Scientist: How does this nanobody sit on its target, the gammaproteobacterial 23S rRNA helicase DbpA?

Target: MIALHTGTPLEWVRATPLAGKATGVVPAAMVTLRIDGGKTDKLRPGDIVGALTGDAGLPAAAIGKIDVFARRSYVAVARGKADAALARLREGKIKNRRFRIQRI

Starting binder: QVQLVESGGALVQPGGSLRLSCAASGFTFDDDTFQWYRQAPGKEREWVAGIIKSGGSTSYEDSVEGRFTISRDDARNTVYLQMNSLKPEDTAVYYCTKLTYDPDIGRPLEYWGQGTQVTVSS

Computed backbone of the complex, before any changes:
């Protein structure tokens, strides 16, 4: 590693997986939750992160890529946290609204 | 460069009140989530409260709900935690955190302050 860290605190997490040879340990897989809401509901990634880390109790490290489309949104969560997150989000609200949410 | 500085921690008697402040500096975005965590001696860090975006939803850990209120002042780039009816069990270092989503990295970035000590004792 040579580059100065320039304010991207977790690049190391993305840059080190599979460094050369697998260690015999497979990293935890992400699963995708689909939210039946998107830009037309003024949904933003921050709303999804907030709901997952607040109401659903996930650590931020358990949350991956978020894609917000017109009427649907997708968020990757760690597999070990997915069922608990899904249950809590179905009971709670994102952006003061309830959305249909499913694991895909 | 994002920097979070907590202040307002103090020694208070049980039943007292205290307001913590978290001043954010560096780059800031409207679509950020702010949270408070606390860590008592010998215990794991626990989530206390969160606020999503200006004017957005707030949420609280069960043991503080009804006693603590999180709020934000976007003009001052500051998040507050108003703590009422304080109990000895609330004694901890309180940390302000900021979560922001960077699509280029594909996951939330998490920033932490250095913490402020709250002590509730007779």
């Amino acid at each position: 590693m040579i580059a100065l860290h320039t304010g991207t605190p977790l690049e190391w997490v993305r840059a080190t997986p599979l460094a050369g040879k697998a260690t015999g340990v497979v990293p935890a897989a992400m699963v995708t939750l689909r939210i039946d809401g998107g830009k037309t509901d003024k949904l933003r990634p921050g709303d999804i992160v907030g709901a997952l880390t607040g109401d659903a109790g996930l650590p931020a490290a358990a949350i991956g890529k978020i894609d917000v489309f017109a009427r649907r949104s997708y968020v990757a969560v760690a597999r070990g946290k997915a069922d608990a997150a899904l249950a809590r989000l179905r009971e709670g609200k994102i952006k003061n609204r309830r959305f249909r949410i499913q694991r895909i | 460069q994002v920097q979070l500085v907590e202040s307002g921690g103090a020694l208070v008697q049980p039943g007292g009140s205290l307001r913590l402040s978290c001043a954010a500096s560096g780059f800031t975005f409207d679509d950020d989530t702010f949270q408070w965590y606390r860590q008592a001696p010998g215990k794991e860090r626990e989530w206390v409260a969160g606020i999503i975006k200006s004017g957005g939803s707030t949420s609280y850990e069960d043991s503080v709900e009804g006693r603590f209120t999180i709020s934000r002042d976007d003009a001052r780039n500051t998040v507050y935690l108003q703590m009422n009816s304080l109990k000895p069990e609330d004694t901890a270092v309180y940390y302000c955190t900021k979560l922001t989503y960077d699509p280029d990295i594909g996951r939330p970035l998490e920033y932490w302050g250095q913490g402020t000590q709250v002590t509730v004792s007779s």

Colleague: Its CDR3 supplies a hydrophobic face, with Leu99 and Pro108 against target Val49, and Tyr101 against target Pro45, Lys65 and Ile66. In CDR1, Asp31 and Thr33 hydrogen-bond to the backbone of target Gly46. Numbering is sequential along each chain. All structures and effects here are model predictions, untested by experiment.

Scientist: What do Arg107→Met and Pro108→Leu do in CDR3?

Colleague: The predicted effect is positive, making this the incumbent, the design later rounds build on. Leu108 keeps target Val49 and Ile63 and adds Ala60, while Met107 gives up target Gly64. The pose shifts, costing binder Gly106 its backbone hydrogen bond with target Lys65. Broader hydrophobic packing may compensate, though neither replacement is isolated.

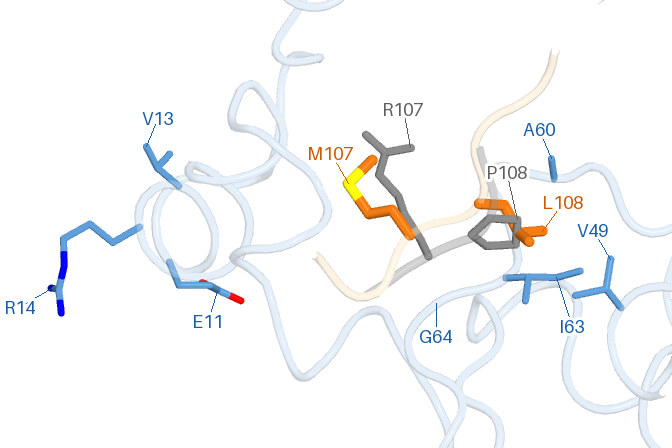
Pro108→Leu and Arg107→Met near target Val49, Ala60 and Ile63, with old side chains gray, new ones orange and target residues blue. These views use one predicted model apiece and draw its polar contacts as dashes; the text counts only contacts that most of the models share.

Scientist: And Asp31→Glu with Leu99→Val?

Colleague: Strongly negative, with no reliable pose predicted. Lengthening Asp31 may disturb its bond to target Gly46, and shortening Leu99 may loosen packing against target Val49 and Thr53.

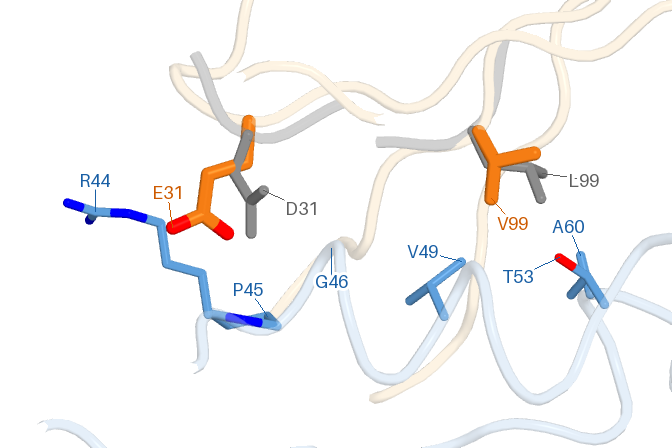
Asp31→Glu and Leu99→Val overlaid on the earlier pose, near target Gly46 and Val49.

Scientist: What about Asp31→Ile with Leu108→Phe?

Colleague: The predicted effect is sharply negative, and placement is uncertain. Isoleucine's side chain cannot hydrogen-bond to target Gly46, and phenylalanine may crowd target Val49 and Ile63.

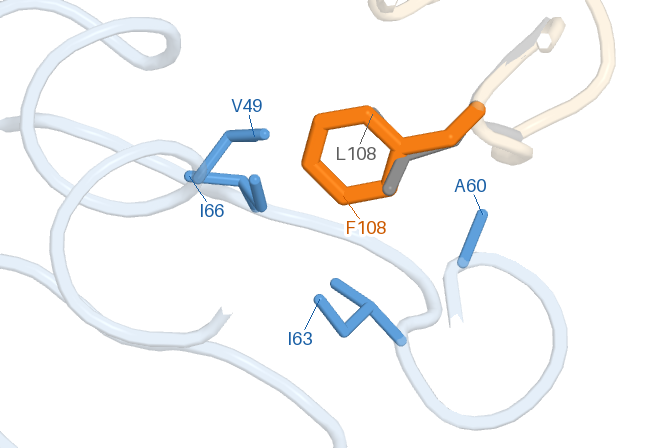
Leu108→Phe overlaid on the earlier pose, near target Val49 and Ile63.

Scientist: In CDR2, Ile52→Thr?

Colleague: Essentially neutral, so Ile52 stays. Its packing against target Asp47 and Gly50 fades to a light touch with threonine, suggesting it contributes little.

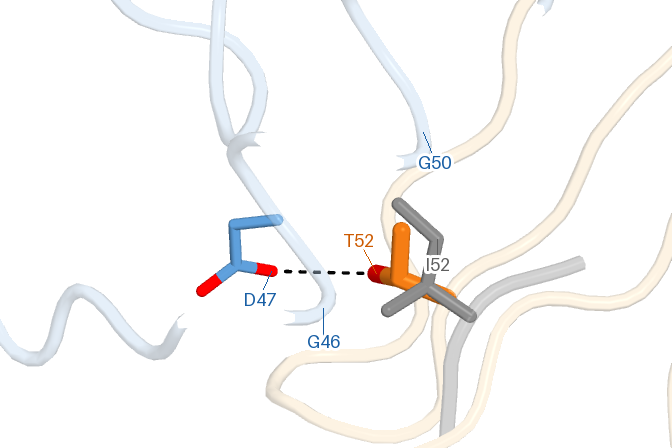
Ile52→Thr beside target Gly46, Asp47 and Gly50.

Scientist: How does Asp31→Asn fare alone?

Colleague: It has a large negative predicted effect and no dependable pose. Asp31 lies against target Arg44 and Pro45 and bonds to the Gly46 backbone. Its charge may suit this helix start beside an arginine better than a neutral amide does.

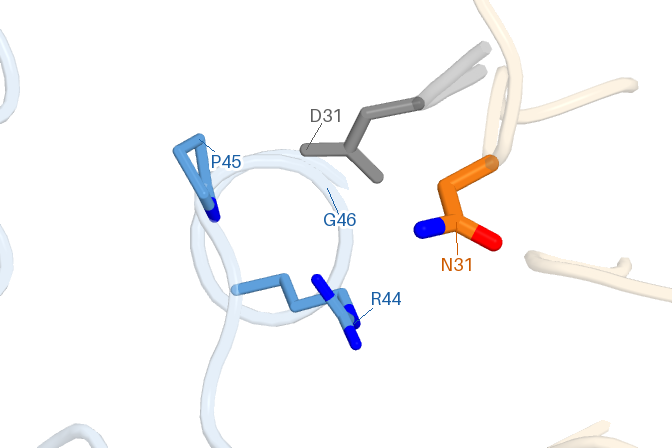
Asp31→Asn overlaid on the earlier pose, near target Arg44, Pro45 and Gly46.

Scientist: Ile52→Val, Ser54→Tyr and Tyr101→Ser together?

Colleague: Strongly negative, without a trustworthy pose. The round removes the ring lying against target Pro45 and Ile66 and the serine bonded to target Lys95; either loss could matter.

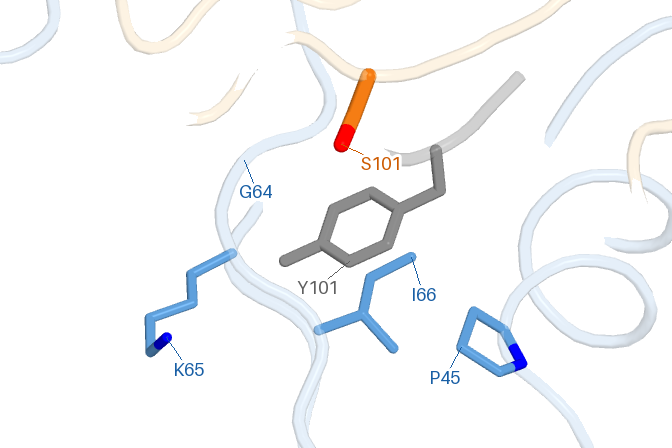
Tyr101→Ser overlaid on the earlier pose, near target Pro45 and Ile66.

Scientist: What follows from Gln35→Arg in CDR1?

Colleague: The predicted effect is about neutral, and Gln35 stays. The pose shifts and a hydrogen bond to target Thr53 becomes a glancing contact, so that bond seems dispensable.

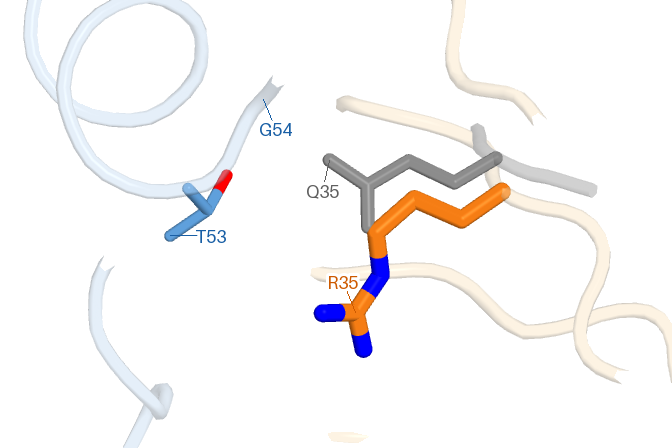
Gln35→Arg beside target Thr53 and Gly54.

Scientist: And Gly55→Thr in CDR2?

Colleague: Positive, and Thr55 joins the incumbent. Where glycine makes no lasting contact, threonine brushes target Asp47 and Lys95. Binder Asp31 gains packing against target Gly46, while binder Ser54 loses its bond to target Lys95. The benefit may come from the accompanying shift in pose.

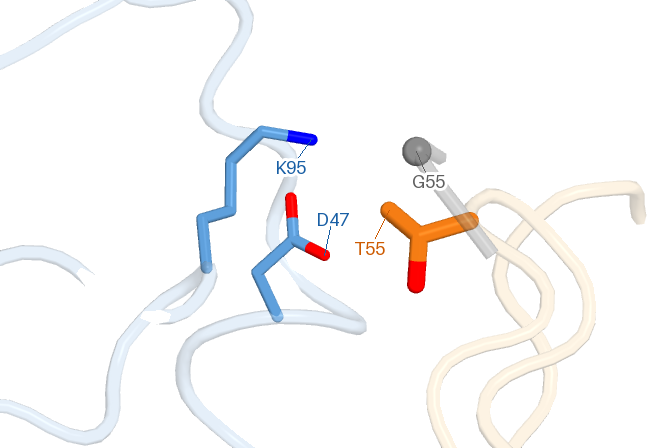
Gly55→Thr beside target Asp47 and Lys95.

Scientist: What of Asp30→Thr, Leu99→Trp and Tyr101→Arg?

Colleague: The prediction is heavily negative, with the pose unresolved. Tryptophan may not fit leucine's place against target Val49 and Thr53, and arginine may not reproduce tyrosine's packing.

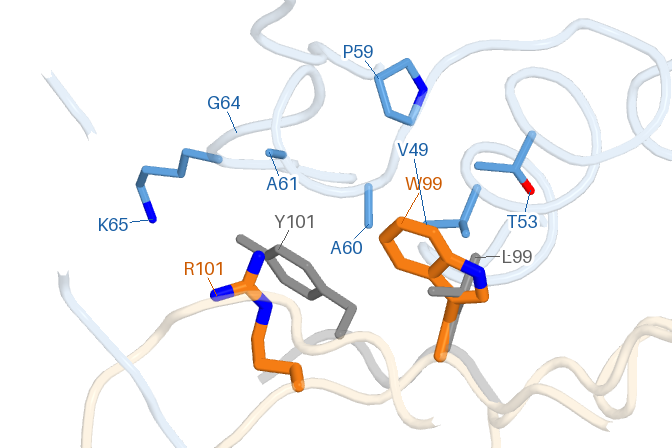
Tyr101→Arg and Leu99→Trp overlaid on the earlier pose, near target Val49, Thr53 and Lys65.

Scientist: Ser54→Tyr, with Leu109→Tyr and Glu110→Asn in CDR3?

Colleague: Strongly negative, again with uncertain placement. In the incumbent, Ser54 grazes target Arg44 and Asp47, Leu109 has no stable partner, and Glu110 meets target Ala60. These modest contacts don't explain the drop.

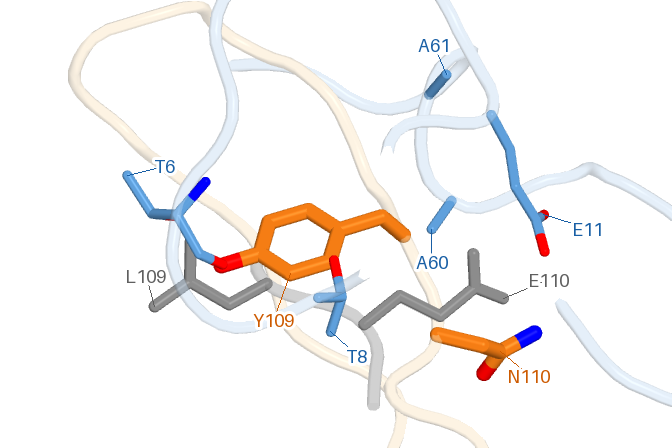
Glu110→Asn and Leu109→Tyr overlaid on the earlier pose, near target Ala60 and Ala61.

Scientist: How about Thr33→Ile, Met107→Arg and Leu108→Val?

Colleague: The predicted effect is strongly positive, and all three enter the incumbent. Ile33 nestles against target Gly46, Val49 and Gly50, which threonine only skims; those glycines plausibly leave room for a hydrophobic side chain. Val108 keeps leucine's partners, and Arg107 trades target Leu4 for light contact with Met30, Ile63 and Gly64. The pose shifts, and binder Gly106 regains its bond with target Lys65. No single replacement can take the credit.

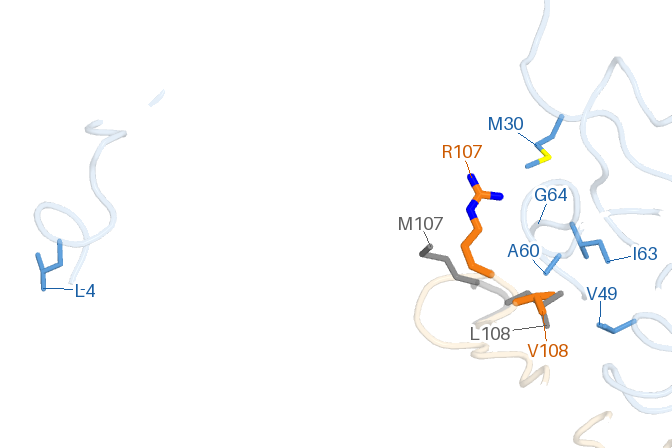
Leu108→Val and Met107→Arg near target Met30, Val49, Ala60 and Ile63.

Scientist: Then Asp31→Tyr with Ile33→Trp?

Colleague: Sharply negative. Tyr31 loses the hydrogen bond to target Gly46, and Trp33 retains only target Gly50. The pose moves, perhaps because the rings are too bulky for this helix face.

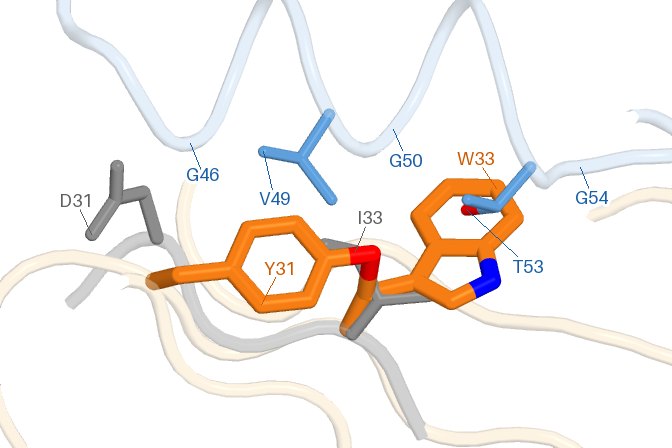
Asp31→Tyr and Ile33→Trp near target Gly46 and Gly50, with the old binder overlaid on the new pose.

Scientist: Asp30→Trp, Ile33→Lys and Leu99→Thr?

Colleague: Their predicted effect is very negative. Asp30's salt bridge to target Arg44 disappears, and Thr99 scarcely reaches target Val49. Lys33 bonds to the backbone of target Gly50 and Thr53, apparently too little to offset the losses.

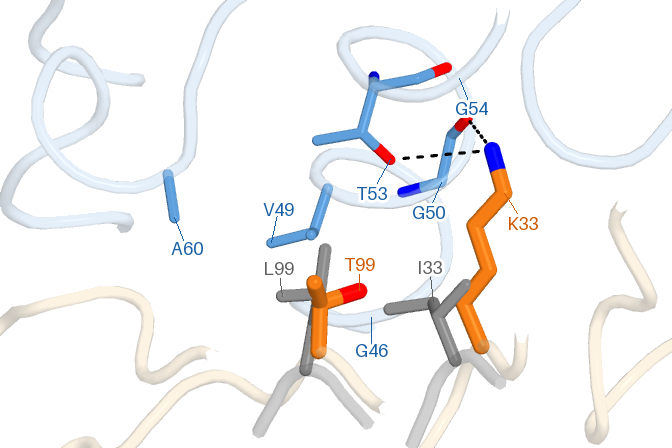
Ile33→Lys and Leu99→Thr near target Val49, Gly50 and Thr53.

Scientist: What happens with Ile33→Ser, Ile52→Asn and Tyr101→Gln?

Colleague: A large negative effect is predicted, with no convincing pose. Smaller polar residues probably sacrifice Ile33's packing around target Val49 and Tyr101's around target Pro45.

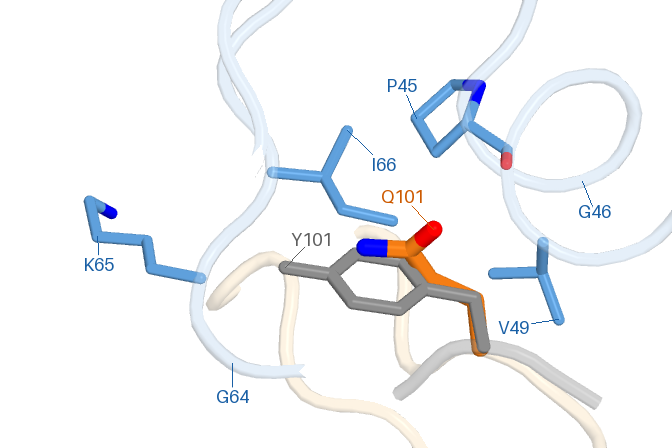
Tyr101→Gln near target Pro45, Lys65 and Ile66.

Scientist: And Val108→Trp with Glu110→Phe?

Colleague: Strongly negative, leaving the pose in doubt. Both incumbent residues rest against target Ala60, where two aromatic side chains may not fit.

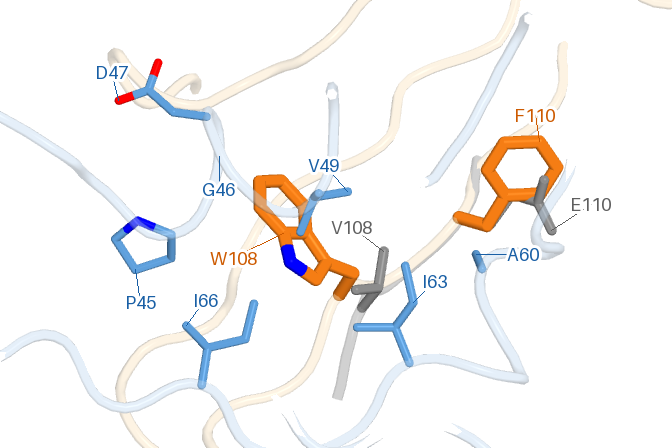
Val108→Trp and Glu110→Phe overlaid on the earlier pose, near target Val49, Ala60 and Ile63.

Scientist: Leu99→Ile, Tyr101→Trp and Gly106→Lys?

Colleague: The predicted effect is heavily negative. Lys106 gains a salt bridge to target Asp67, but the hydrogen bonds to the backbone of target Lys65 and Ile66 vanish, and Ile99 loses target Val49. The new charge pair seems a poor exchange.

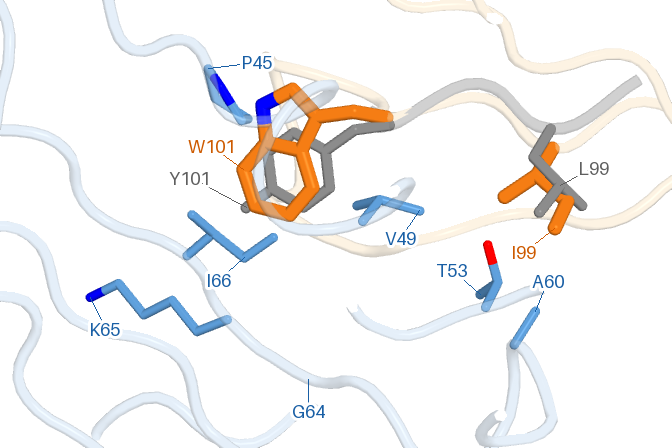
Tyr101→Trp and Leu99→Ile near target Val49, Lys65 and Ile66.

Scientist: What about Tyr101→Trp with Glu110→Met?

Colleague: Also very negative. Both keep their packing partners, but Trp101 lacks tyrosine's bond to target Ile66, and binder Leu99 slips off target Val49 as the pose shifts. Both Trp101 variants suggest the hydroxyl matters, without isolating it.

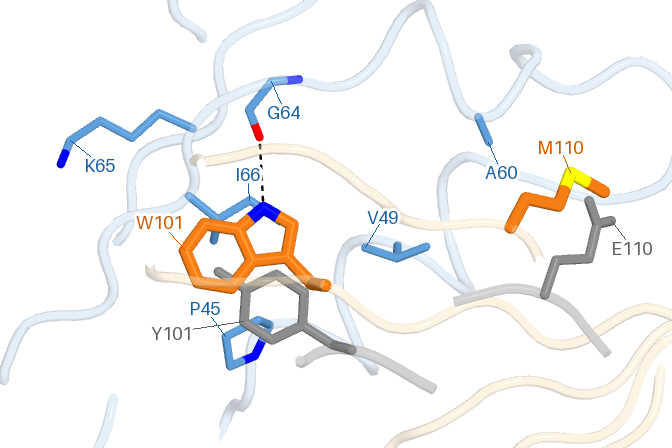
Tyr101→Trp and Glu110→Met near target Pro45, Ala60 and Ile66.

Scientist: And Val108→Ile with Glu110→Arg?

Colleague: The prediction is strongly negative. Ile108 keeps valine's partners, but Arg110 leaves target Ala60, and binder Leu99 again loses target Val49. The shifted pose may weaken the central packing.

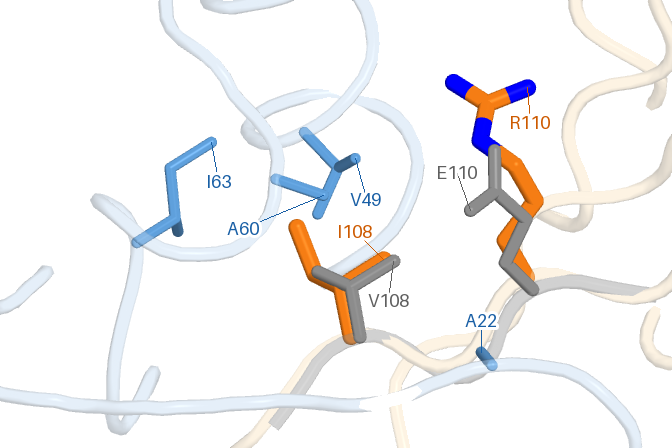
Val108→Ile and Glu110→Arg near target Val49 and Ala60, with the old binder overlaid on the new pose.

Scientist: Ile33→Leu with Leu99→Arg?

Colleague: Sharply negative, with no reliable placement. Both incumbent residues cover target Val49, where burying arginine's charge is probably costly.

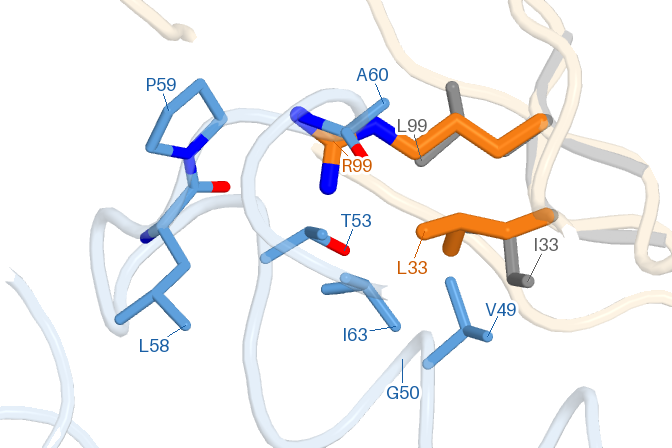
Leu99→Arg and Ile33→Leu overlaid on the earlier pose, near target Val49 and Thr53.

Scientist: Which design ranks highest overall?

Colleague: The incumbent carrying Thr33→Ile, Gly55→Thr and Pro108→Val, with Arg107 restored. Relative to the start, the predicted effect is strongly positive, and the interface is confidently modelled.

Final binder: QVQLVESGGALVQPGGSLRLSCAASGFTFDDDIFQWYRQAPGKEREWVAGIIKSTGSTSYEDSVEGRFTISRDDARNTVYLQMNSLKPEDTAVYYCTKLTYDPDIGRVLEYWGQGTQVTVSS

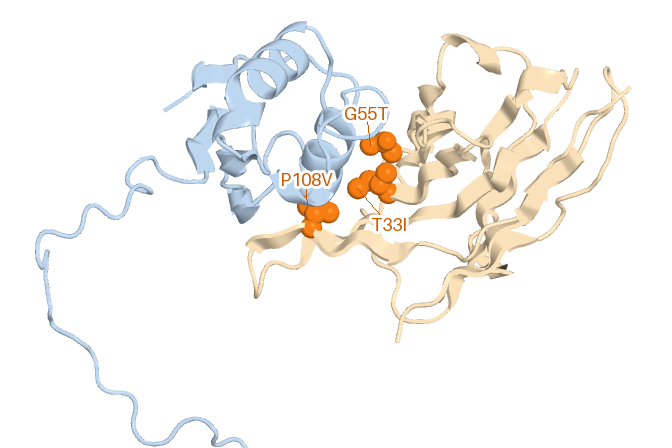
The final complex, with the target pale blue, the binder pale orange and side chains differing from the start as orange spheres.

Scientist: So what does this target want from a binder?

Colleague: The predictions favor medium-sized aliphatic side chains around target Val49, supplied by binder Ile33, Leu99 and Val108. They also favor hydrogen bonds to the target backbone, from binder Asp31 to Gly46, Tyr101 to Ile66 and Gly106 to Lys65. Binder Asp30 pairs with target Arg44, and binder Glu110 rests against target Ala60. The case for Asp31 is the most direct, since the others change only in combination.

Binder positions 35 and 52 tolerate their single replacements. The predictions disfavor neutralizing binder Asp31, replacing Tyr101, placing aromatic bulk at 33, 99 or 108, and introducing positive charge at 33, 99 or 110.